An aspartate in a surface loop is the landmark of this site on a CRISPR-associated protein from Eubacteriaceae. The starting nanobody gathers side chains from CDR1 and CDR2 around it and also reaches nearby helices and loops. All structures and binding changes described here come from computation, not from experiment.

The target, possibly one domain of the full protein: MSVFLNVSNHSSRQWSNKQRAEAEKYGKIVDIRFPPVPADISAEEVKKIAKRTFEVICQYDCSVVMLQGEFTLTYHLVNLLKQAGIRVVAACSDRQATEQVDEDGNSIKCSQFTFVQFREY

The starting nanobody: QVQLVETGGGLVQPGGSLRLSCAASGFTFKYRKMGWARQVPGKGLEWVSYIIPSGETYYQDSVKGRFTISRDNAKSTVYLQMNSLKPEDTAVYYCATGNDFSPPNLGRLSWGQGTQVTVSS

A model of the two together, with the target as the first chain:
Amino acid sequence: MSVFLNVSNHSSRQWSNKQRAEAEKYGKIVDIRFPPVPADISAEEVKKIAKRTFEVICQYDCSVVMLQGEFTLTYHLVNLLKQAGIRVVAACSDRQATEQVDEDGNSIKCSQFTFVQFREY
Amino acid sequence: QVQLVETGGGLVQPGGSLRLSCAASGFTFKYRKMGWARQVPGKGLEWVSYIIPSGETYYQDSVKGRFTISRDNAKSTVYLQMNSLKPEDTAVYYCATGNDFSPPNLGRLSWGQGTQVTVSS
Repeated sequence: MSVFLNVSNHSSRQWSNKQRAEAEKYGKIVDIRFPPVPADISAEEVKKIAKRTFEVICQYDCSVVMLQGEFTLTYHLVNLLKQAGIRVVAACSDRQATEQVDEDGNSIKCSQFTFVQFREY
Repeated sequence: QVQLVETGGGLVQPGGSLRLSCAASGFTFKYRKMGWARQVPGKGLEWVSYIIPSGETYYQDSVKGRFTISRDNAKSTVYLQMNSLKPEDTAVYYCATGNDFSPPNLGRLSWGQGTQVTVSS
């Protein structure tokens, strides 16, 4: 049975129930950490990381890959995945900014994120 | 452009063997899931077997122990060795590639033209 492959910096254990349930429609969730992309490496080095990551992904029987992380690696990895016929998505969430009062009476701003859907790249 | 060409079908007696071949082009073969499905007369399309890039293989229960899928990445070819054939195995066999071989998603795969396998006395 195919798996849903989570390639991001967040474990699926930290997802909302709605996000996990939506992913589970595609299969059991397997987590793979998004590779670190140091700020000081070249574009060519990013392409090499993308190729190695893609080759790891291809070892799984996956139906869908969720991919979220550093933009330049994501761009190359999306292109590789699509060329291989692998469906690739991102988690889309609403951000709600709220104001709360701290213990000292000061107004502070908070952000709350609510999963909405997976969207294809 | 994905192209898949099946060969090796034919007429065989019950208990006999056939080997199907599928030559693939238009994509990077070694990164793709490859597999077989069949159209049995009077029934819908059903998956038979698939193999992922790691070499891991998967089989429908009705063919386990009798059919063996394999791939040759150097030749961009996938094979189906069919042993101990039964009249129930009579079908048009299609080579396929794509994201998900589960029954709801078979129609989303890329398909070959098919090869007829007939098991009859």

Numbering is sequential along each chain and follows no antibody scheme. The aspartate is target D61. Each candidate makes one or more swaps in the baseline, the best nanobody so far, and is compared with it.

Y31N/R32F/Y50I is predicted to be highly damaging. In the baseline, Y31 of CDR1 rests on the target's helical F54, its neighbor R32 hydrogen-bonds to the backbone of target A84, and Y50 of CDR2 hydrogen-bonds to target D61. The swaps remove two aromatic rings and the groups making those bonds. The candidate has no reliable pose, and the loss cannot be assigned to one swap.

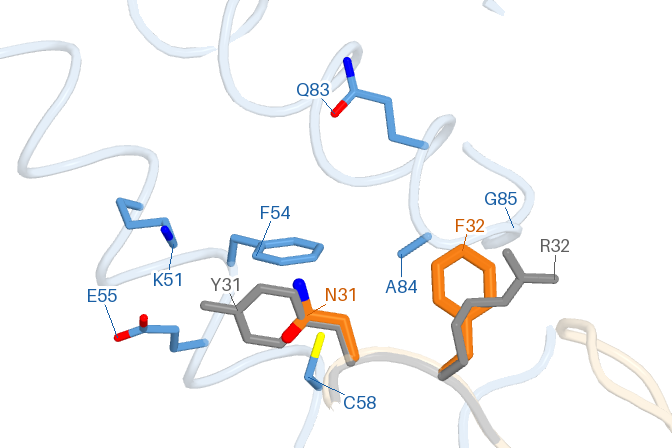
Y31N and R32F laid onto the baseline pose near target F54, A84 and G85, with old side chains gray, new ones orange and target residues blue. Only one of the repeated predictions is pictured each time, with dashes for its possible hydrogen bonds; some don't hold up in repeat predictions, and the text doesn't count them.

With R32Y/K33R/R108Y, predicted binding is sharply reduced. K33 in CDR1 normally forms a salt bridge with target D61 and a hydrogen bond to the backbone of target C62. Arginine keeps the charge, but its broader tip may not fit the same spot. Replacing R108 in CDR3 removes a like charge near target R87, yet any relief is hidden in a candidate that cannot be placed with confidence.

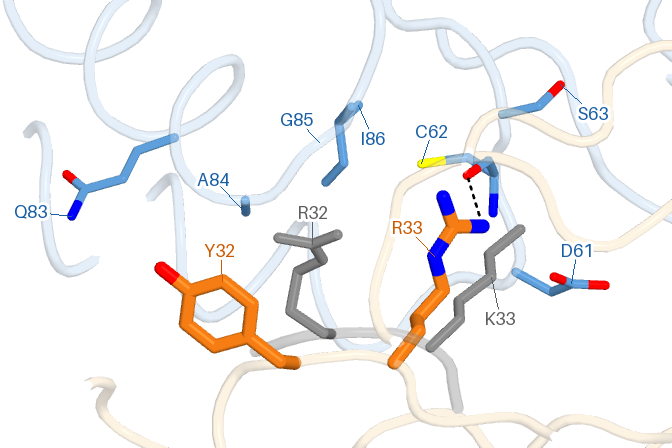
K33R and R32Y beside target D61, C62, A84 and G85.

P53A is predicted to be tolerated, with essentially no change. Proline and alanine both pack against target C58 from CDR2, so a small nonpolar side chain seems sufficient. The baseline keeps proline.

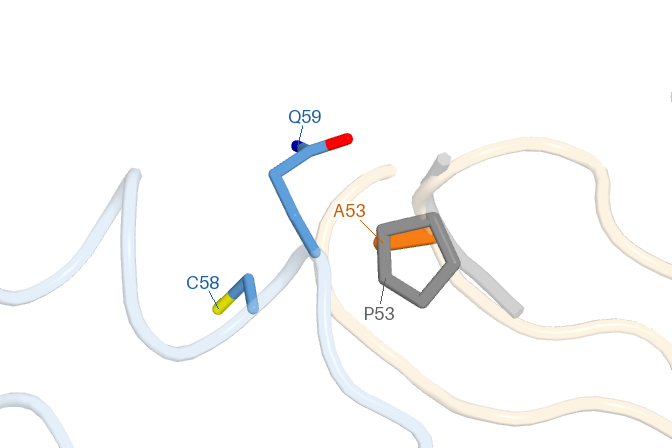
P53A beside target C58 and Q59.

Y31D/S54G/N99H is predicted to weaken binding greatly, and its pose is uncertain. It puts a charge where the Y31 ring meets target F54 and removes the S54 side chain beside target Q59. In CDR3, it also replaces N99, which hydrogen-bonds to the backbone of target S63 and R87. Any of these could contribute.

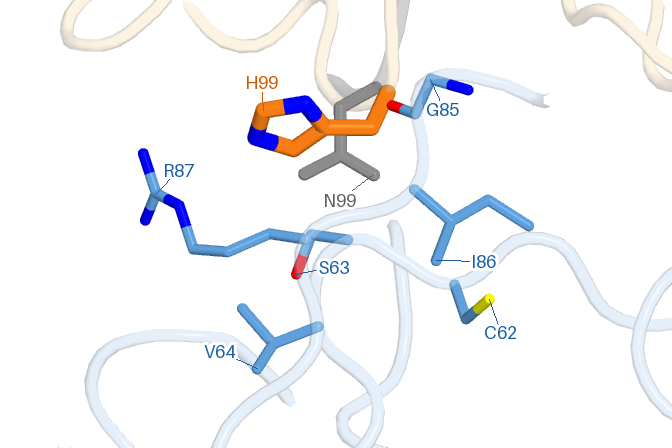
N99H near target S63, G85, I86 and R87.

Predicted binding falls steeply with Y31V/R32W/R108Q. Valine has less reach than tyrosine toward target F54, tryptophan puts a rigid bulk where flexible R32 lies along target A84 and G85, and glutamine neutralizes position 108. No dependable pose emerges to show which matters.

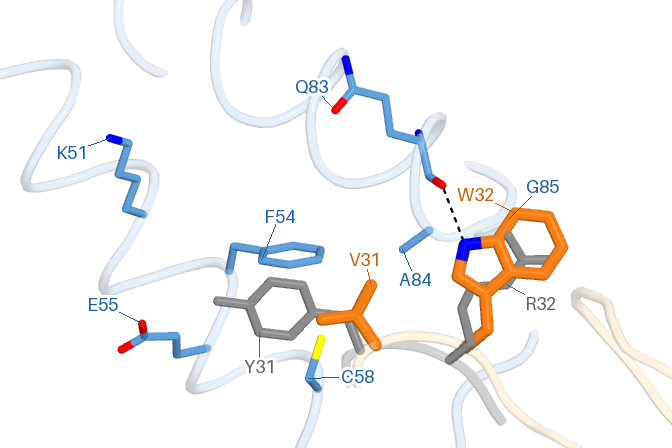
Y31V and R32W near target F54, E55, A84 and G85.

Y50H leaves predicted binding about unchanged. Histidine retains the hydrogen bond to target D61 while giving up tyrosine's packing against it, which suggests that the bond is the more useful contribution. Y50 stays in the baseline.

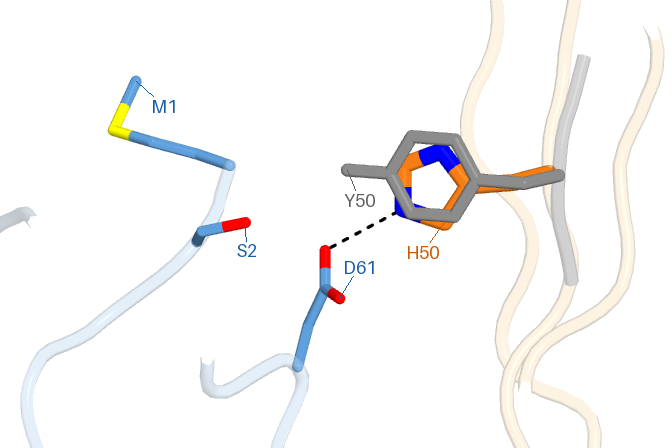
Y50H beside target M1, S2 and D61.

K33R/D100N/P104E is predicted to be severely damaging and yields no trustworthy pose. It alters the lysine serving target D61 and C62, neutralizes CDR3's D100 beside target S63, and adds a charge at P104, which has no stable contact with the target. K33R has now appeared in two poor candidates, though never alone.

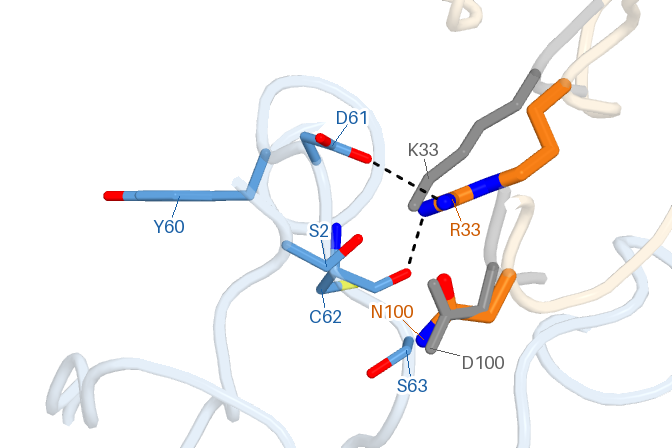
K33R and D100N near target D61, C62 and S63.

I52K by itself is predicted to weaken binding drastically. I52 in CDR2 packs on target D61, so lysine might seem a natural partner, but the candidate has no convincing pose. Perhaps the compact, branched hydrocarbon shapes this part of the interface in a way that a long charged chain cannot, especially with K33 already at the aspartate.

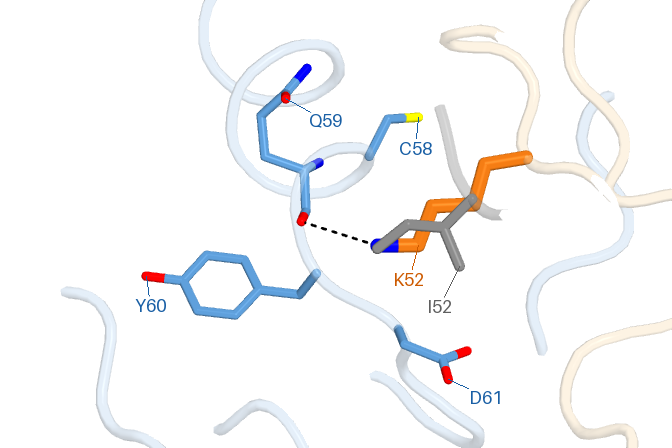
I52K beside target Q59, Y60 and D61.

For K33E/I52F/S54P, predicted binding is greatly reduced. Glutamate would turn the salt bridge with target D61 into a repulsion, phenylalanine adds bulk beside it, and proline constrains CDR2 near target Q59. The charge reversal is an obvious suspect, but the pose is unresolved and the effects cannot be separated.

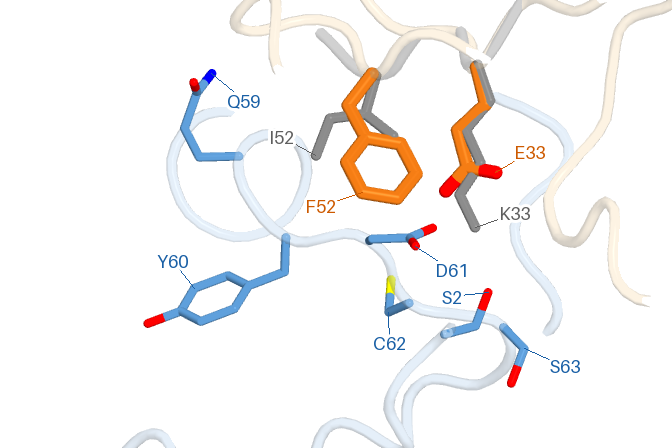
K33E and I52F laid onto the baseline pose near target Y60, D61 and C62.

R32M/P53A/Y58R is predicted to be advantageous. M32 still packs on target A84, without arginine's hydrogen bond or its contact with G85, and A53 still touches target C58. In CDR2, R58 keeps tyrosine's packing on target D61 and adds a salt bridge. The CDR3 contacts shift too: N99 gains packing on target G85 but loses its bond to R87, and both N99 and D100 ease away from target S63. The new salt bridge is a plausible source of the gain, though only P53A has been tried alone. All three swaps enter the baseline.

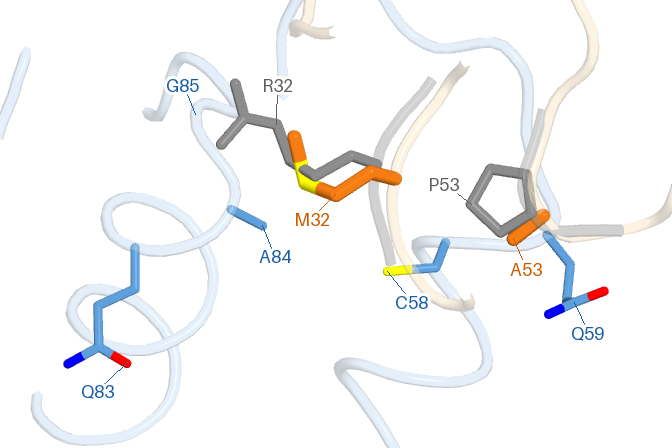
R32M and P53A near target C58, A84 and G85.

Y50F/I52V/A53K is predicted to weaken binding substantially, with no credible pose. Phenylalanine lacks the hydroxyl that bonds to target D61, valine trims the packing beside it, and lysine brings length and charge to the small contact with target C58. All three could disturb CDR2.

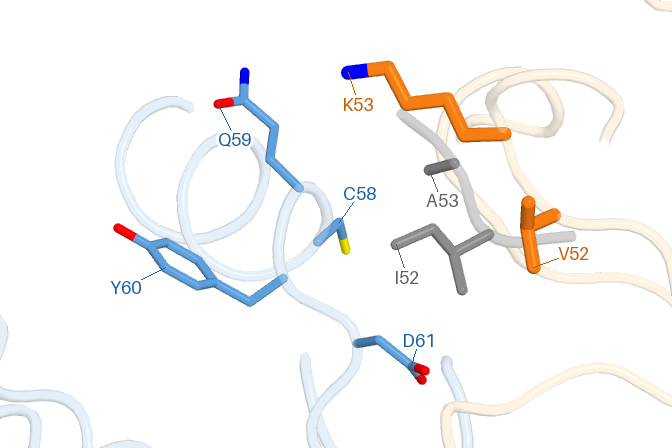
A53K and I52V near target C58, Y60 and D61.

Predicted binding is improved by N99F. In the current baseline, N99 hydrogen-bonds to the backbone of target S63 and packs on target G85 and I86. Phenylalanine keeps only the I86 contact, so a broad nonpolar ring against this hydrophobic residue apparently outweighs the lost bond. F99 is carried forward.

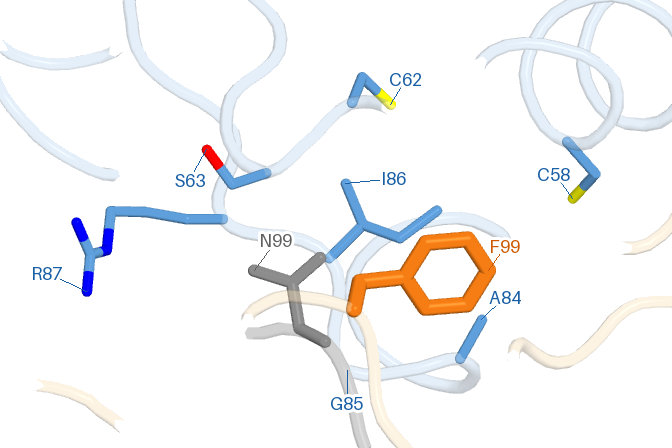
N99F near target S63, G85 and I86.

Y31V/F99Y/D100Q is predicted to be very damaging. Y31 by now packs on target F54 and E55 and hydrogen-bonds to E55, a bond valine cannot make. F99Y adds a hydroxyl to the ring at target I86, while D100Q changes a residue that only grazes target S63. The pose is too uncertain to single out a cause.

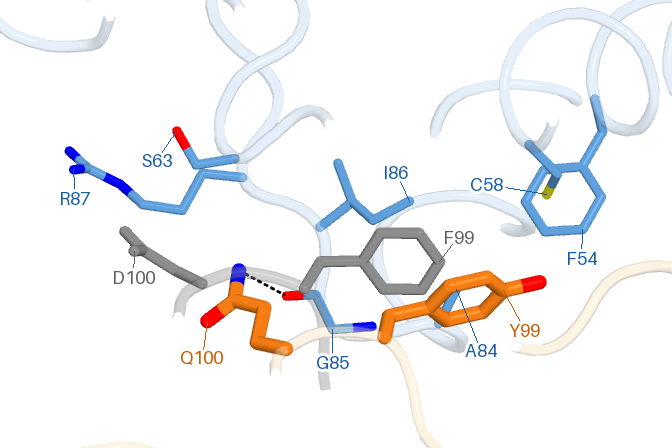
F99Y and D100Q near target S63, G85 and I86.

F101W is predicted to strengthen binding and joins the baseline. Neither ring at this CDR3 position makes a lasting contact with the target, so the contacts do not explain the gain.

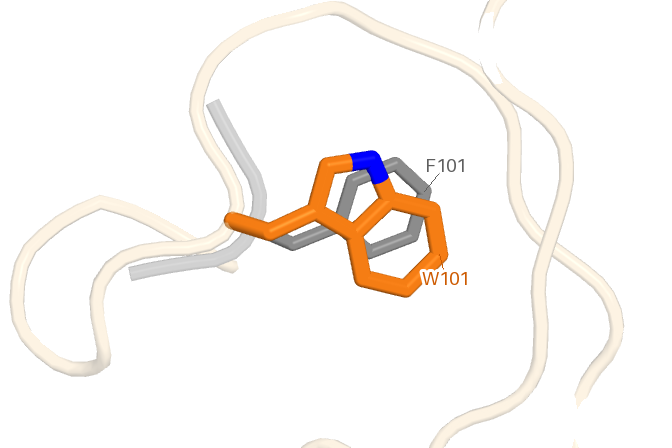
F101W, with no target residue close enough to be drawn.

With F99L, predicted binding is much reduced. Leucine still packs on target I86 and even adds packing and a backbone-to-backbone hydrogen bond with target A84. A longer list of contacts therefore does not explain the result. Since phenylalanine outperforms both leucine and asparagine, its size and flat shape may matter more than hydrophobicity alone.

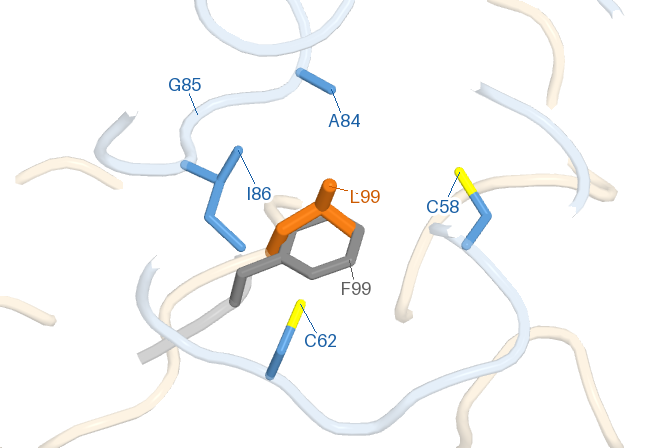
F99L near target A84, G85 and I86.

The best design overall carries R32M/P53A/Y58R/N99F/F101W. Its predicted binding is greatly improved over the start, and its interface is modelled with confidence.

Its sequence: QVQLVETGGGLVQPGGSLRLSCAASGFTFKYMKMGWARQVPGKGLEWVSYIIASGETRYQDSVKGRFTISRDNAKSTVYLQMNSLKPEDTAVYYCATGFDWSPPNLGRLSWGQGTQVTVSS

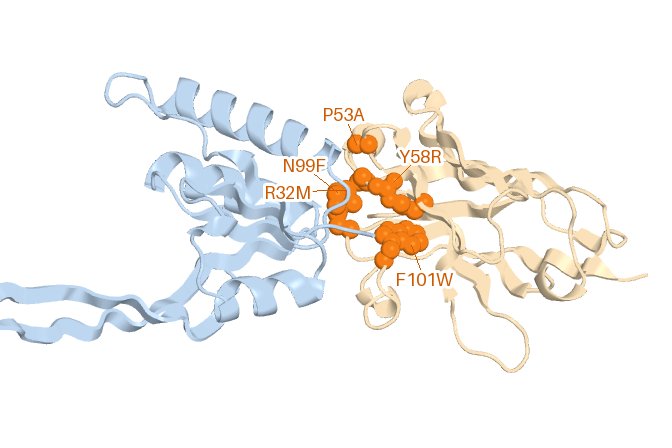
The whole final complex, with the target pale blue, the nanobody pale orange and the side chains that differ from the start as orange spheres.

The predictions favor a nanobody that surrounds target D61 with complementary groups: positive K33 and R58, a hydrogen-bonding tyrosine or histidine at 50, and nonpolar I52, which also reaches target Y60. Around this center, the best design sets Y31 against target K51, F54 and E55, M32 against A84, a small residue at 53 against C58, and S54 against Q59. In CDR3, the predictions favor phenylalanine at 99 on target I86 and, for reasons unclear, tryptophan at 101.

The clearest things to avoid are lysine at 52 and leucine at 99. Replacing Y31 or K33, or putting an aromatic residue at 32, also accompanies large predicted losses, but only in combination with other swaps. The like-charge pairing of nanobody R108 with target R87 remains, and whether removing it alone would help is untested.